# Editing a nanobody against a gamma-glutamylcyclotransferase-like protein

The target is a gamma-glutamylcyclotransferase-like protein from Microplitis mediator.

Target sequence: MNTSILVVYYFAYGSNMLDCRFNINIPRAKVVGIGQLENYRLDFFGYGKSWNGSGATIVRARDSQVWGVIWKMPESKVADLDRQEGVHVDLYKAIEIKVTSFSGKVYYCRSYKAVVDPKPAVKLDQLPDNRLPSSLYMKVLIKGAQDHHLPQDYIKFMKTIRHNNITDVYPEGLEACGLTGH

Starting nanobody, numbered sequentially along the chain: QVKLEESGGGSVQTGGSLRLTCAASGRIDSDYVFGWFRQAPGKEREFVSGIQWSGIDAGYADSVKGRFTISRDNAKNTVDLQMNSLKPEDTAIYYCAANKPVILGRRPEKWSYWGQGTQVTVSS

Computed backbone of the complex, before any changes:
């Protein structure tokens, strides 16, 4: 019988791009690269108390792309990740997507998107008040993107995203990253 | 702005190994990507390998996969090309190159900075 350690690729485009945050939850996950997801766009939806604002999602959109971090993790940790993403309460749903890395290698990744897409599509510097991420949430996303060297134009785009001015957030593990709400 | 200087070229017999080093200096930031190209006599310059700043993701031409390894040395600010199992068709001038791409470009026109080149000769 041939037995091997089963692994899953996970595409993170939100707060899980930040190593110190993600590795607390999934300590054996390892970064294998950065990549782009074609024909999706970044968006924001809902309201969560832990971030005191909207959370990131992805929405199918022709000719758009989302950059993120490709994690390799044990298959045995997928249930834990699903729980953290609120799959059991229909906050996010798991999807399988094709991601192309910097070098052109194709990864079939698990990722997560809002069960109900936010509408209407708007430019992210013009997000309506009820779809604003918090200021600290955006700092976490941008730090993750910077730490992994996502394309400079994509990071500049992220810095234009409209946010609420709330820095008073209480997500688990943020203290370990040296980031605090004010 | 970026200066690139190759070393490590020379002559070896078929099946031999060489290690090329590209020393990078000047205004380098984390967005740069480094790579190696080669040009054989009478041929166009062709992509050999390229590596992301982090050193995690790298690409190779099909003709060198499994024989060549690109790596980055954080302490020395160098990019190395380890060339094993060399063949006469690997004979060329090898050039170090750098640019700031969104993805790894394989065409020479996509690269902004170039070294002067180092000769590699593989004899039968």

Every structure and binding effect described here is a computational prediction, not a measurement.

## Trial 1: L104E

Q: Is the L104E variant predicted to bind better than, worse than, or the same as the starting design, which serves as the reference?

A: Worse. The binder's Leu104, in CDR3, lies against the target's loop residues Phe102 and Ser103 and shares a main-chain hydrogen bond with Phe102. With glutamate there, the binder cannot be placed reliably. A charged group is probably a poor partner for an aromatic face that leucine can cover. Leu104 stays.

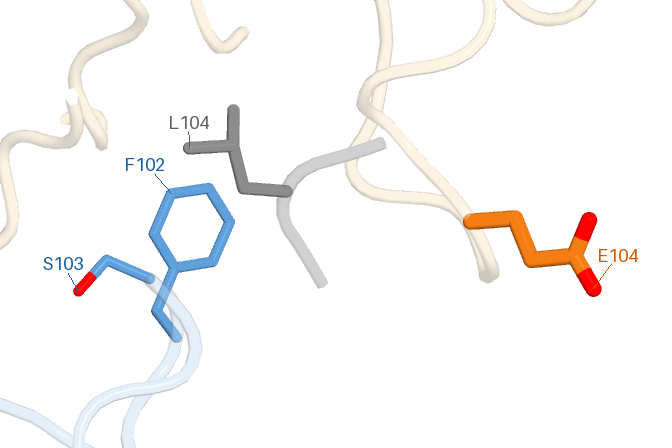
L104E, laid onto the earlier pose beside target Phe102 and Ser103, with the old side chain gray, the new one orange and target residues blue. These views use one predicted model apiece and draw its polar contacts as dashes; the discussion ignores those that don't recur across predictions.

## Trial 2: Q52F

Q: What is the predicted binding outcome of Q52F?

A: A reduction. The binder's Gln52, in CDR2, rests against target Ile34 and Phe102. Phenylalanine looks like a natural match for these nonpolar neighbors, yet the variant has no dependable binding arrangement, leaving no new contacts to explain the loss. The edit is dropped.

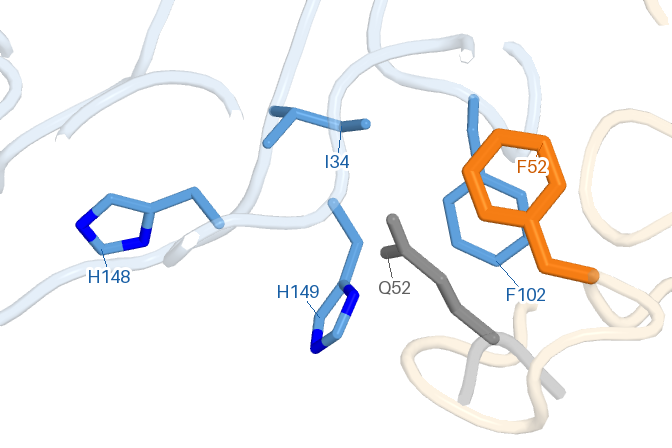
Q52F near target Ile34, Phe102, His148 and His149.

## Trial 3: Q52W

Q: Does the model make Q52W a gain or a loss for binding?

A: Seemingly neither; a wash. Tryptophan keeps glutamine's contacts with target Ile34 and Phe102, but the binder shifts. Its Asp31 reaches target Pro151, its Ile103 meets Glu38, and its Val102 backbone hydrogen-bonds to Gln36. Meanwhile, binder Ile56, Pro101 and Val102 leave target Val32, Phe102 and Trp67, respectively. These changes may roughly cancel, and bulk alone evidently does not explain phenylalanine's result. The reference is unchanged.

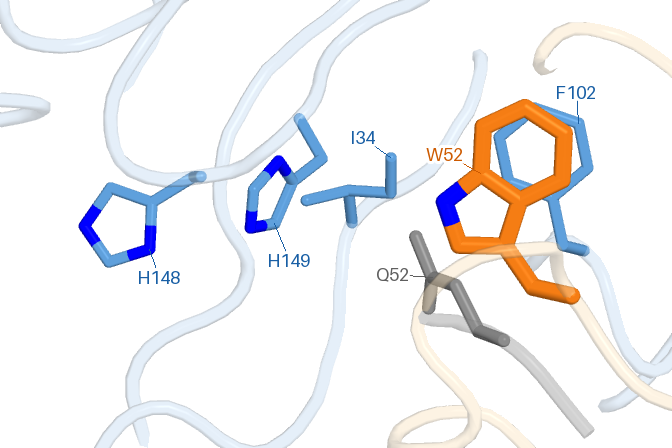
Q52W with target Ile34, Phe102, His148 and His149.

## Trial 4: V102P

Q: What is V102P likely to do to predicted binding?

A: Likely enhance it. In CDR3, the binder's Val102 touches target Trp67, whereas proline sits against target Pro151. The position stays nonpolar, and proline's ring restricts the backbone, which may help hold the loop in a useful shape. The V102P variant becomes the reference.

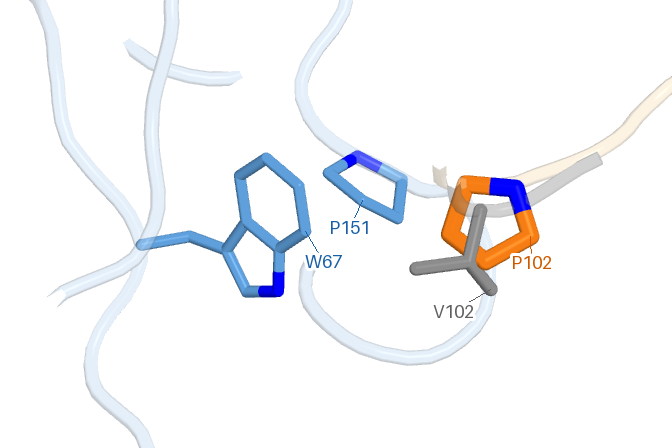
V102P with target Trp67 and Pro151.

## Trial 5: Q52G

Q: Is Q52G expected to bind better than, worse than, or the same as the reference?

A: Much worse. Glycine removes the binder side chain that meets target Ile34 and Phe102, and no trustworthy complex emerges. In this background, the lost contact or a more flexible CDR2 could be responsible. The reference keeps Gln52.

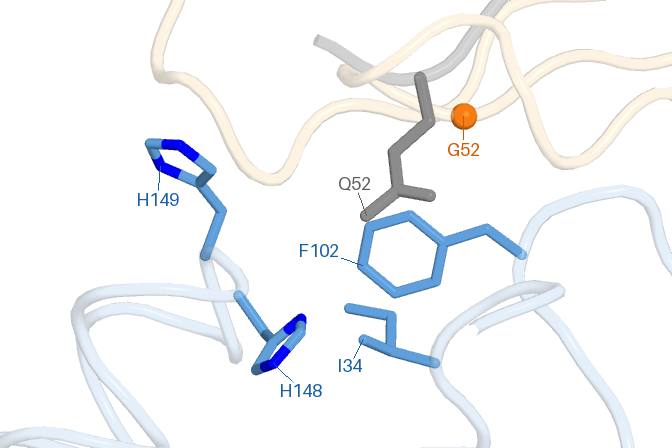
Q52G beside target Ile34, Phe102, His148 and His149.

## Trial 6: I56Q

Q: What is the computed binding outcome of I56Q?

A: A large reduction. The binder's Ile56, in CDR2, leans on Val32 in a target strand. With glutamine, the binder's placement becomes uncertain. A flexible polar amide probably covers this nonpolar spot less well than a branched hydrocarbon does. Ile56 is retained.

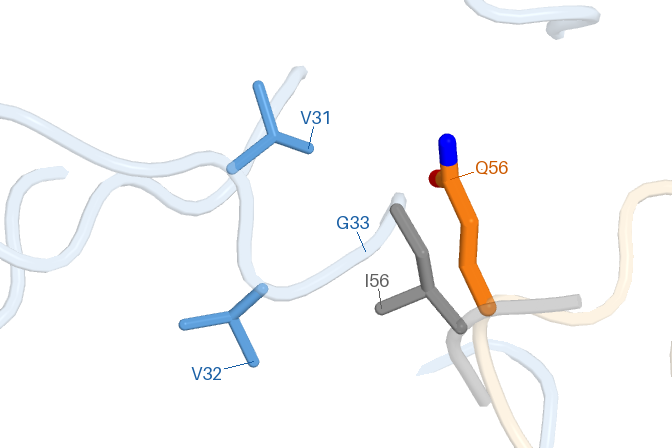
I56Q next to target Val31, Val32 and Gly33.

## Trial 7: L104Y

Q: Is L104Y a predicted gain or loss for binding?

A: Seemingly a large loss. The binder's Leu104 nestles against target Phe102. Tyrosine could in principle pair with that ring, but the model finds no convincing way to dock the variant. Taken with glutamate's result, this suggests that the site favors leucine's compact, wholly nonpolar shape. The edit is discarded.

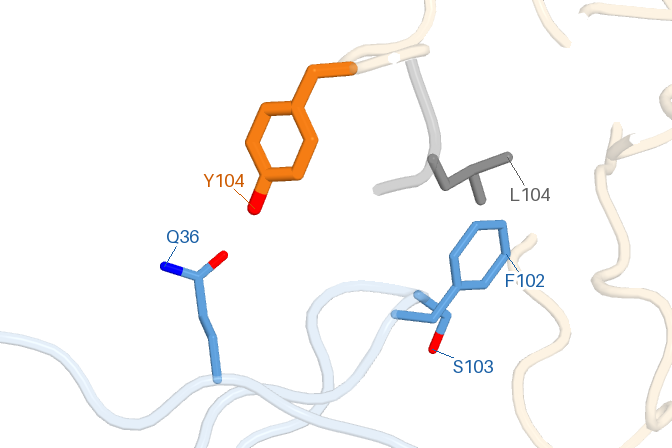
L104Y, laid onto the earlier pose, with target Gln36, Phe102 and Ser103.

## Trial 8: V33T+Q52G+A58P

Q: What is V33T+Q52G+A58P likely to do to modelled binding?

A: Likely enhance it. In CDR1, the binder's Thr33 keeps the contact that valine makes with target Phe102. In CDR2, Gly52 gives up target Ile34 and only grazes Phe102, while Pro58 brushes target Ser103, as alanine does, and also Lys105. Elsewhere, binder Ile56 gains target Gly33, binder Ile103 gains Gln36, and binder Ser30 stops resting against His149.

Since Q52G alone is strongly unfavorable, its effect apparently depends on its companions. Proline might offset glycine's flexibility, but neither companion is tested alone, so the credit belongs to the set. All three edits enter the reference.

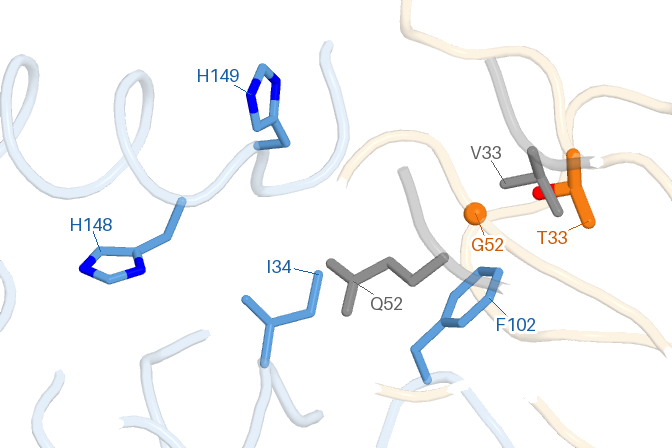
Q52G and V33T with target Ile34, Phe102, His148 and His149.

## Trial 9: P101L

Q: Is P101L predicted to bind better than, worse than, or the same as the reference?

A: Better. The binder's Pro101, in CDR3, has no consistent target contact in the reference, and leucine only skims target Phe102. Binder Asp31 gains a hydrogen bond to the backbone of target Gln152. However, binder Ile103 leaves target Gln36, and binder Arg106 loses its hydrogen bond to the target's Ser103 backbone. The benefit may come from the loops settling differently more than from leucine's own contact. P101L is carried forward.

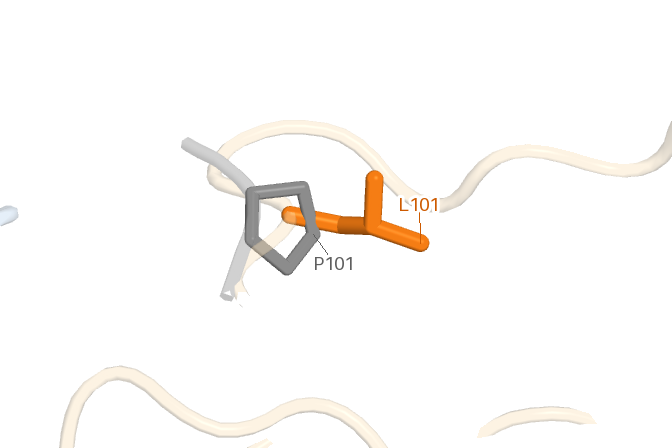
P101L, with no target residue close enough to be drawn.

## Trial 10: I103L

Q: What is the predicted binding outcome of I103L?

A: A large reduction. The binder's Ile103, in CDR3, lies against target Trp67, but leucine holds no lasting contact. Binder Asp57 also loses its hydrogen bonds to the target backbone at Phe102 and Ser103, along with its close fit against Ser103. It gains a bond to target Tyr107 and one from its own backbone to Ser103, while binder Leu101 reaches target Pro151. In this background, moving one methyl branch seems to disturb the wider interface. Ile103 stays.

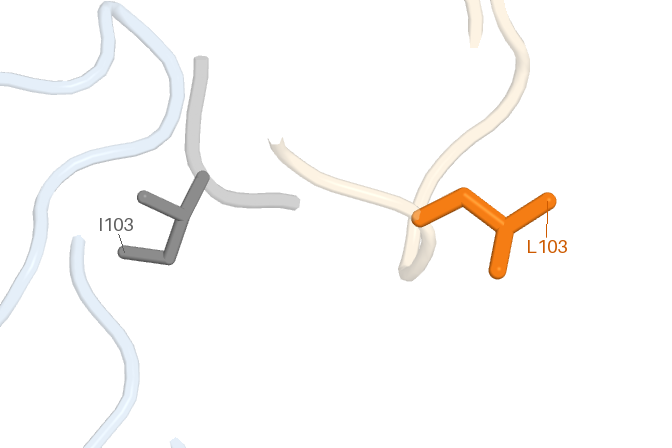
I103L, with the old binder laid onto the new pose and no target residue close enough to be drawn.

## Trial 11: G105S

Q: Does G105S come out as a gain or a loss for computed binding?

A: Seemingly a gain. Neither glycine nor serine at this binder position makes a persistent contact with the target, so contacts do not explain the result. Serine allows fewer backbone shapes and might steady CDR3 just beyond Ile103 and Leu104. G105S joins the reference.

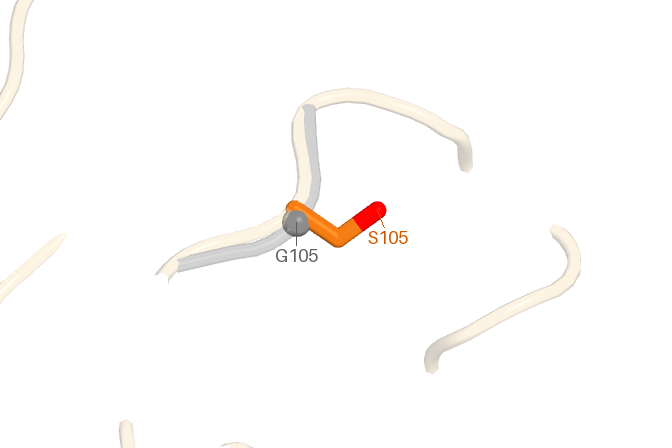
G105S, with no target residue near enough to be drawn.

## Trial 12: I103L with Ser105 present

Q: What is I103L likely to do to predicted binding in the reference that carries G105S?

A: Likely nothing. The binder's Ile103 contacts target Trp67 and Thr100; leucine keeps Trp67 and trades Thr100 for Phe102. Only G105S distinguishes this background from that of trial 10, so serine may make the loop more tolerant. In both trials, the outcome tracks whether the Trp67 contact survives. The reference keeps isoleucine.

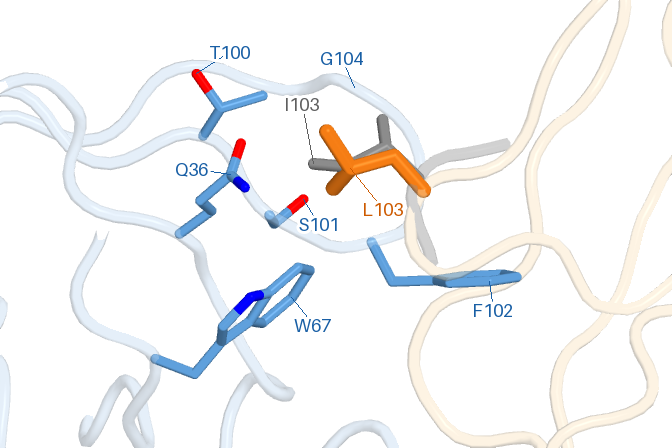
I103L among target Gln36, Trp67, Thr100 and Phe102.

## Trial 13: D57M

Q: Is D57M expected to bind better than, worse than, or the same as the reference?

A: Much worse. The binder's Asp57, in CDR2, hydrogen-bonds to target Ser101 and Ser103 and to the backbone of Phe102 and Ser103, while fitting closely against Ser103. The methionine variant has no credible docked structure. Its thioether probably cannot replace a carboxylate that accepts several hydrogen bonds at once. Asp57 stays.

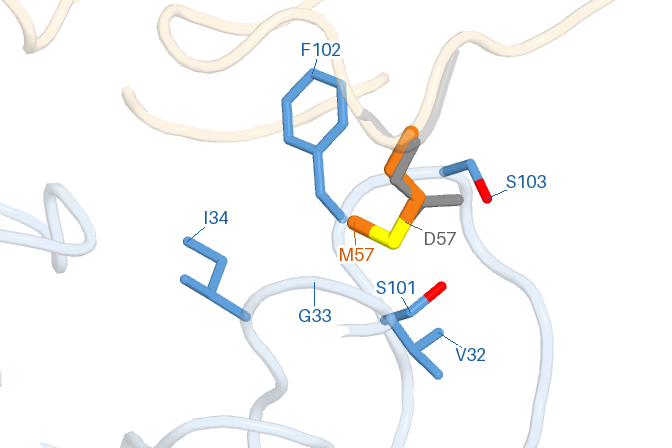
D57M, laid onto the earlier pose, near target Ser101, Phe102 and Ser103.

## Trial 14: I51Y

Q: What is the modelled binding outcome of I51Y?

A: A large reduction. The binder's Ile51, in CDR2, has only a glancing contact with target Phe102, and so does tyrosine. Binder Ser30 no longer rests against target His149, but that seems too little to explain the drop. Position 51 usually faces into a nanobody's own fold, where a large ring could distort the support for CDR2. The edit is not kept.

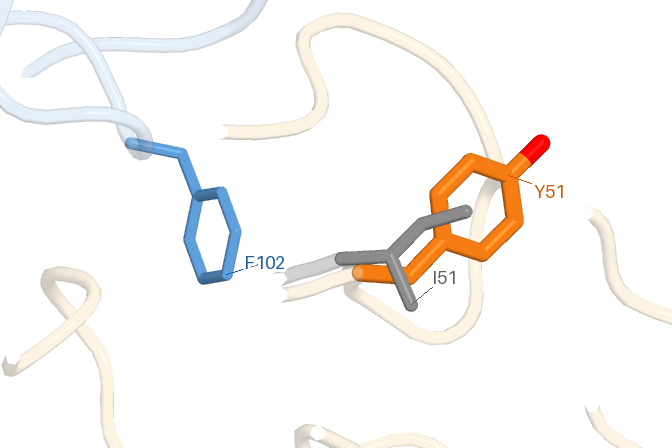
I51Y with target Phe102.

## Trial 15: D57L

Q: Is D57L a gain or a loss for predicted binding?

A: Seemingly a large loss. Leucine is close to aspartate in shape, but its side chain cannot reproduce the binder's hydrogen bonds to target Ser101, Phe102 and Ser103, and the complex is left poorly defined. Together with methionine, this suggests that filling the space is not enough and that polar acceptors matter. The reference is unchanged.

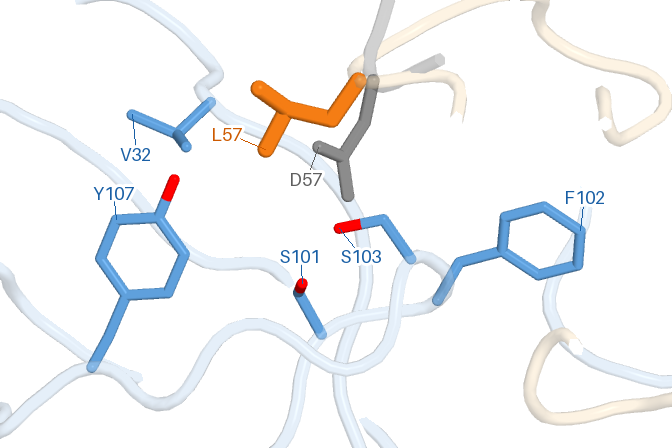
D57L near target Val32, Ser101, Phe102, Ser103 and Tyr107.

## Trial 16: D57F+P102Y+L104M

Q: What is D57F+P102Y+L104M likely to do to computed binding?

A: Likely diminish it greatly. In the reference, binder Asp57 hydrogen-bonds to the target's Ser101–Ser103 stretch, and binder Pro102 now rests on target Trp67. Binder Leu104 covers target Phe102 and Ser103, with a main-chain hydrogen bond to Phe102. The variant cannot be positioned with any certainty. Losing the carboxylate could be enough, given the methionine and leucine results, but the three effects cannot be separated. None of the edits is kept.

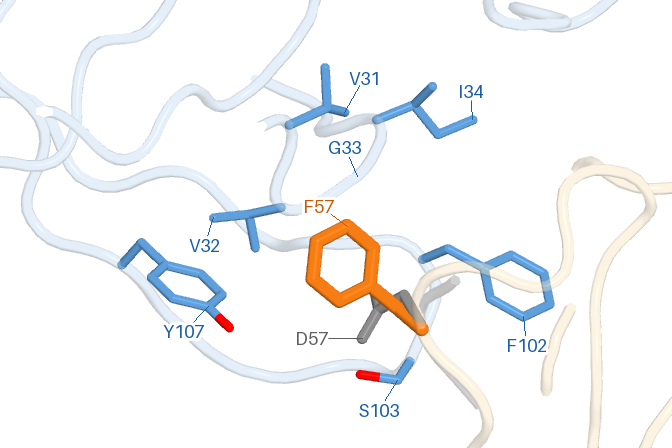
D57F, laid onto the earlier pose, near target Val32, Ile34, Phe102, Ser103 and Tyr107.

## Trial 17: D57E

Q: Is D57E predicted to bind better than, worse than, or the same as the reference?

A: About the same. Glutamate preserves aspartate's contacts with target Ser101, Phe102 and Ser103 and adds a hydrogen bond to target Tyr107. However, binder Ile56 leaves target Val31 and Gly33, and binder Ser30 comes away from His149. The carboxylate appears to be the key feature, with the longer reach perhaps costing as much as it gains. Asp57 remains.

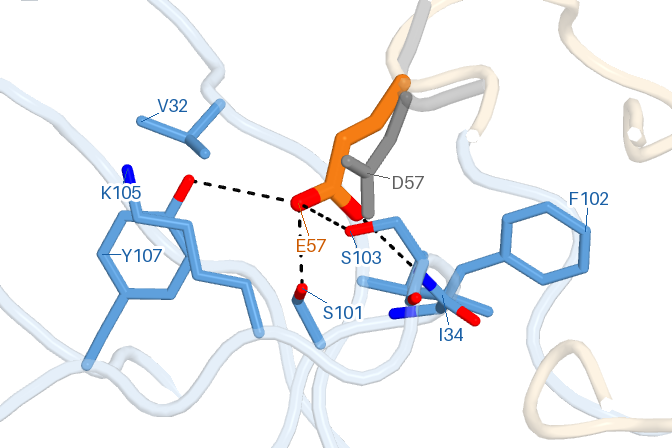
D57E with target Ser101, Phe102, Ser103, Lys105 and Tyr107.

## Trial 18: I51F

Q: What is the expected binding outcome of I51F?

A: A large reduction. Like isoleucine, phenylalanine at this binder position only grazes target Phe102, and binder Ile103 loses target Thr100. These small contact changes hardly account for the drop. Because both phenylalanine and tyrosine fare badly, aromatic bulk is a likelier cause than tyrosine's hydroxyl. Ile51 stays.

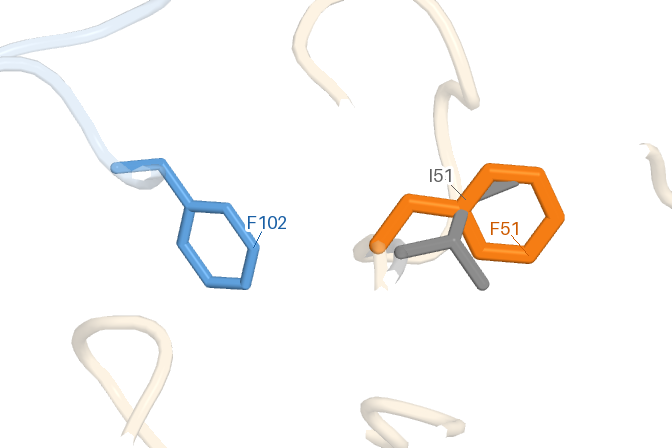
I51F with target Phe102.

## The resulting design

The best design overall is the reference from trial 11, carrying V33T+Q52G+A58P+P101L+V102P+G105S. It is predicted to bind far better than the starting nanobody, with a confidently modelled interface.

Its sequence: QVKLEESGGGSVQTGGSLRLTCAASGRIDSDYTFGWFRQAPGKEREFVSGIGWSGIDPGYADSVKGRFTISRDNAKNTVDLQMNSLKPEDTAIYYCAANKLPILSRRPEKWSYWGQGTQVTVSS

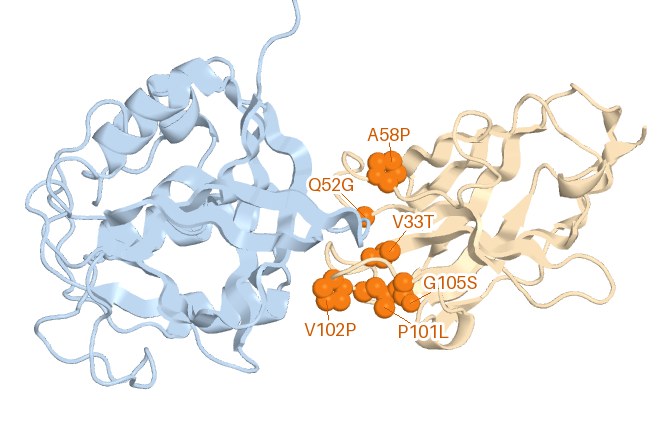
The whole final complex, with the target pale blue, the binder pale orange and the side chains that differ from the start as orange spheres.

## What this target wants from a binder

The predictions favor a binder that grips the target's Ser101–Phe102–Ser103 turn with both polar and nonpolar groups. Binder position 57 needs a carboxylate, either aspartate or glutamate, to accept hydrogen bonds there. Binder Leu104 covers Phe102 and bonds to its backbone, and binder Thr33 also touches that residue.

Around this center, the models favor nonpolar side chains of moderate size: binder Ile56 against the target's Val31–Gly33 strand, and binder Pro102 and Ile103 against Trp67. Binder Ser30, Asp31 and Trp53 engage target His149 and Gln152, although no trial edits them. Leu101 and Ser105 improve predicted binding with little or no direct contact, perhaps by shaping CDR3.

The predictions argue against nonpolar replacements at binder position 57, aromatic rings at 51, glutamine at 56, and glutamate or tyrosine at 104. Phenylalanine at 52 is also disfavored where it is tried. Other choices depend on context: Gly52 is favored only alongside Thr33 and Pro58, and Leu103 is tolerated only with Ser105 present.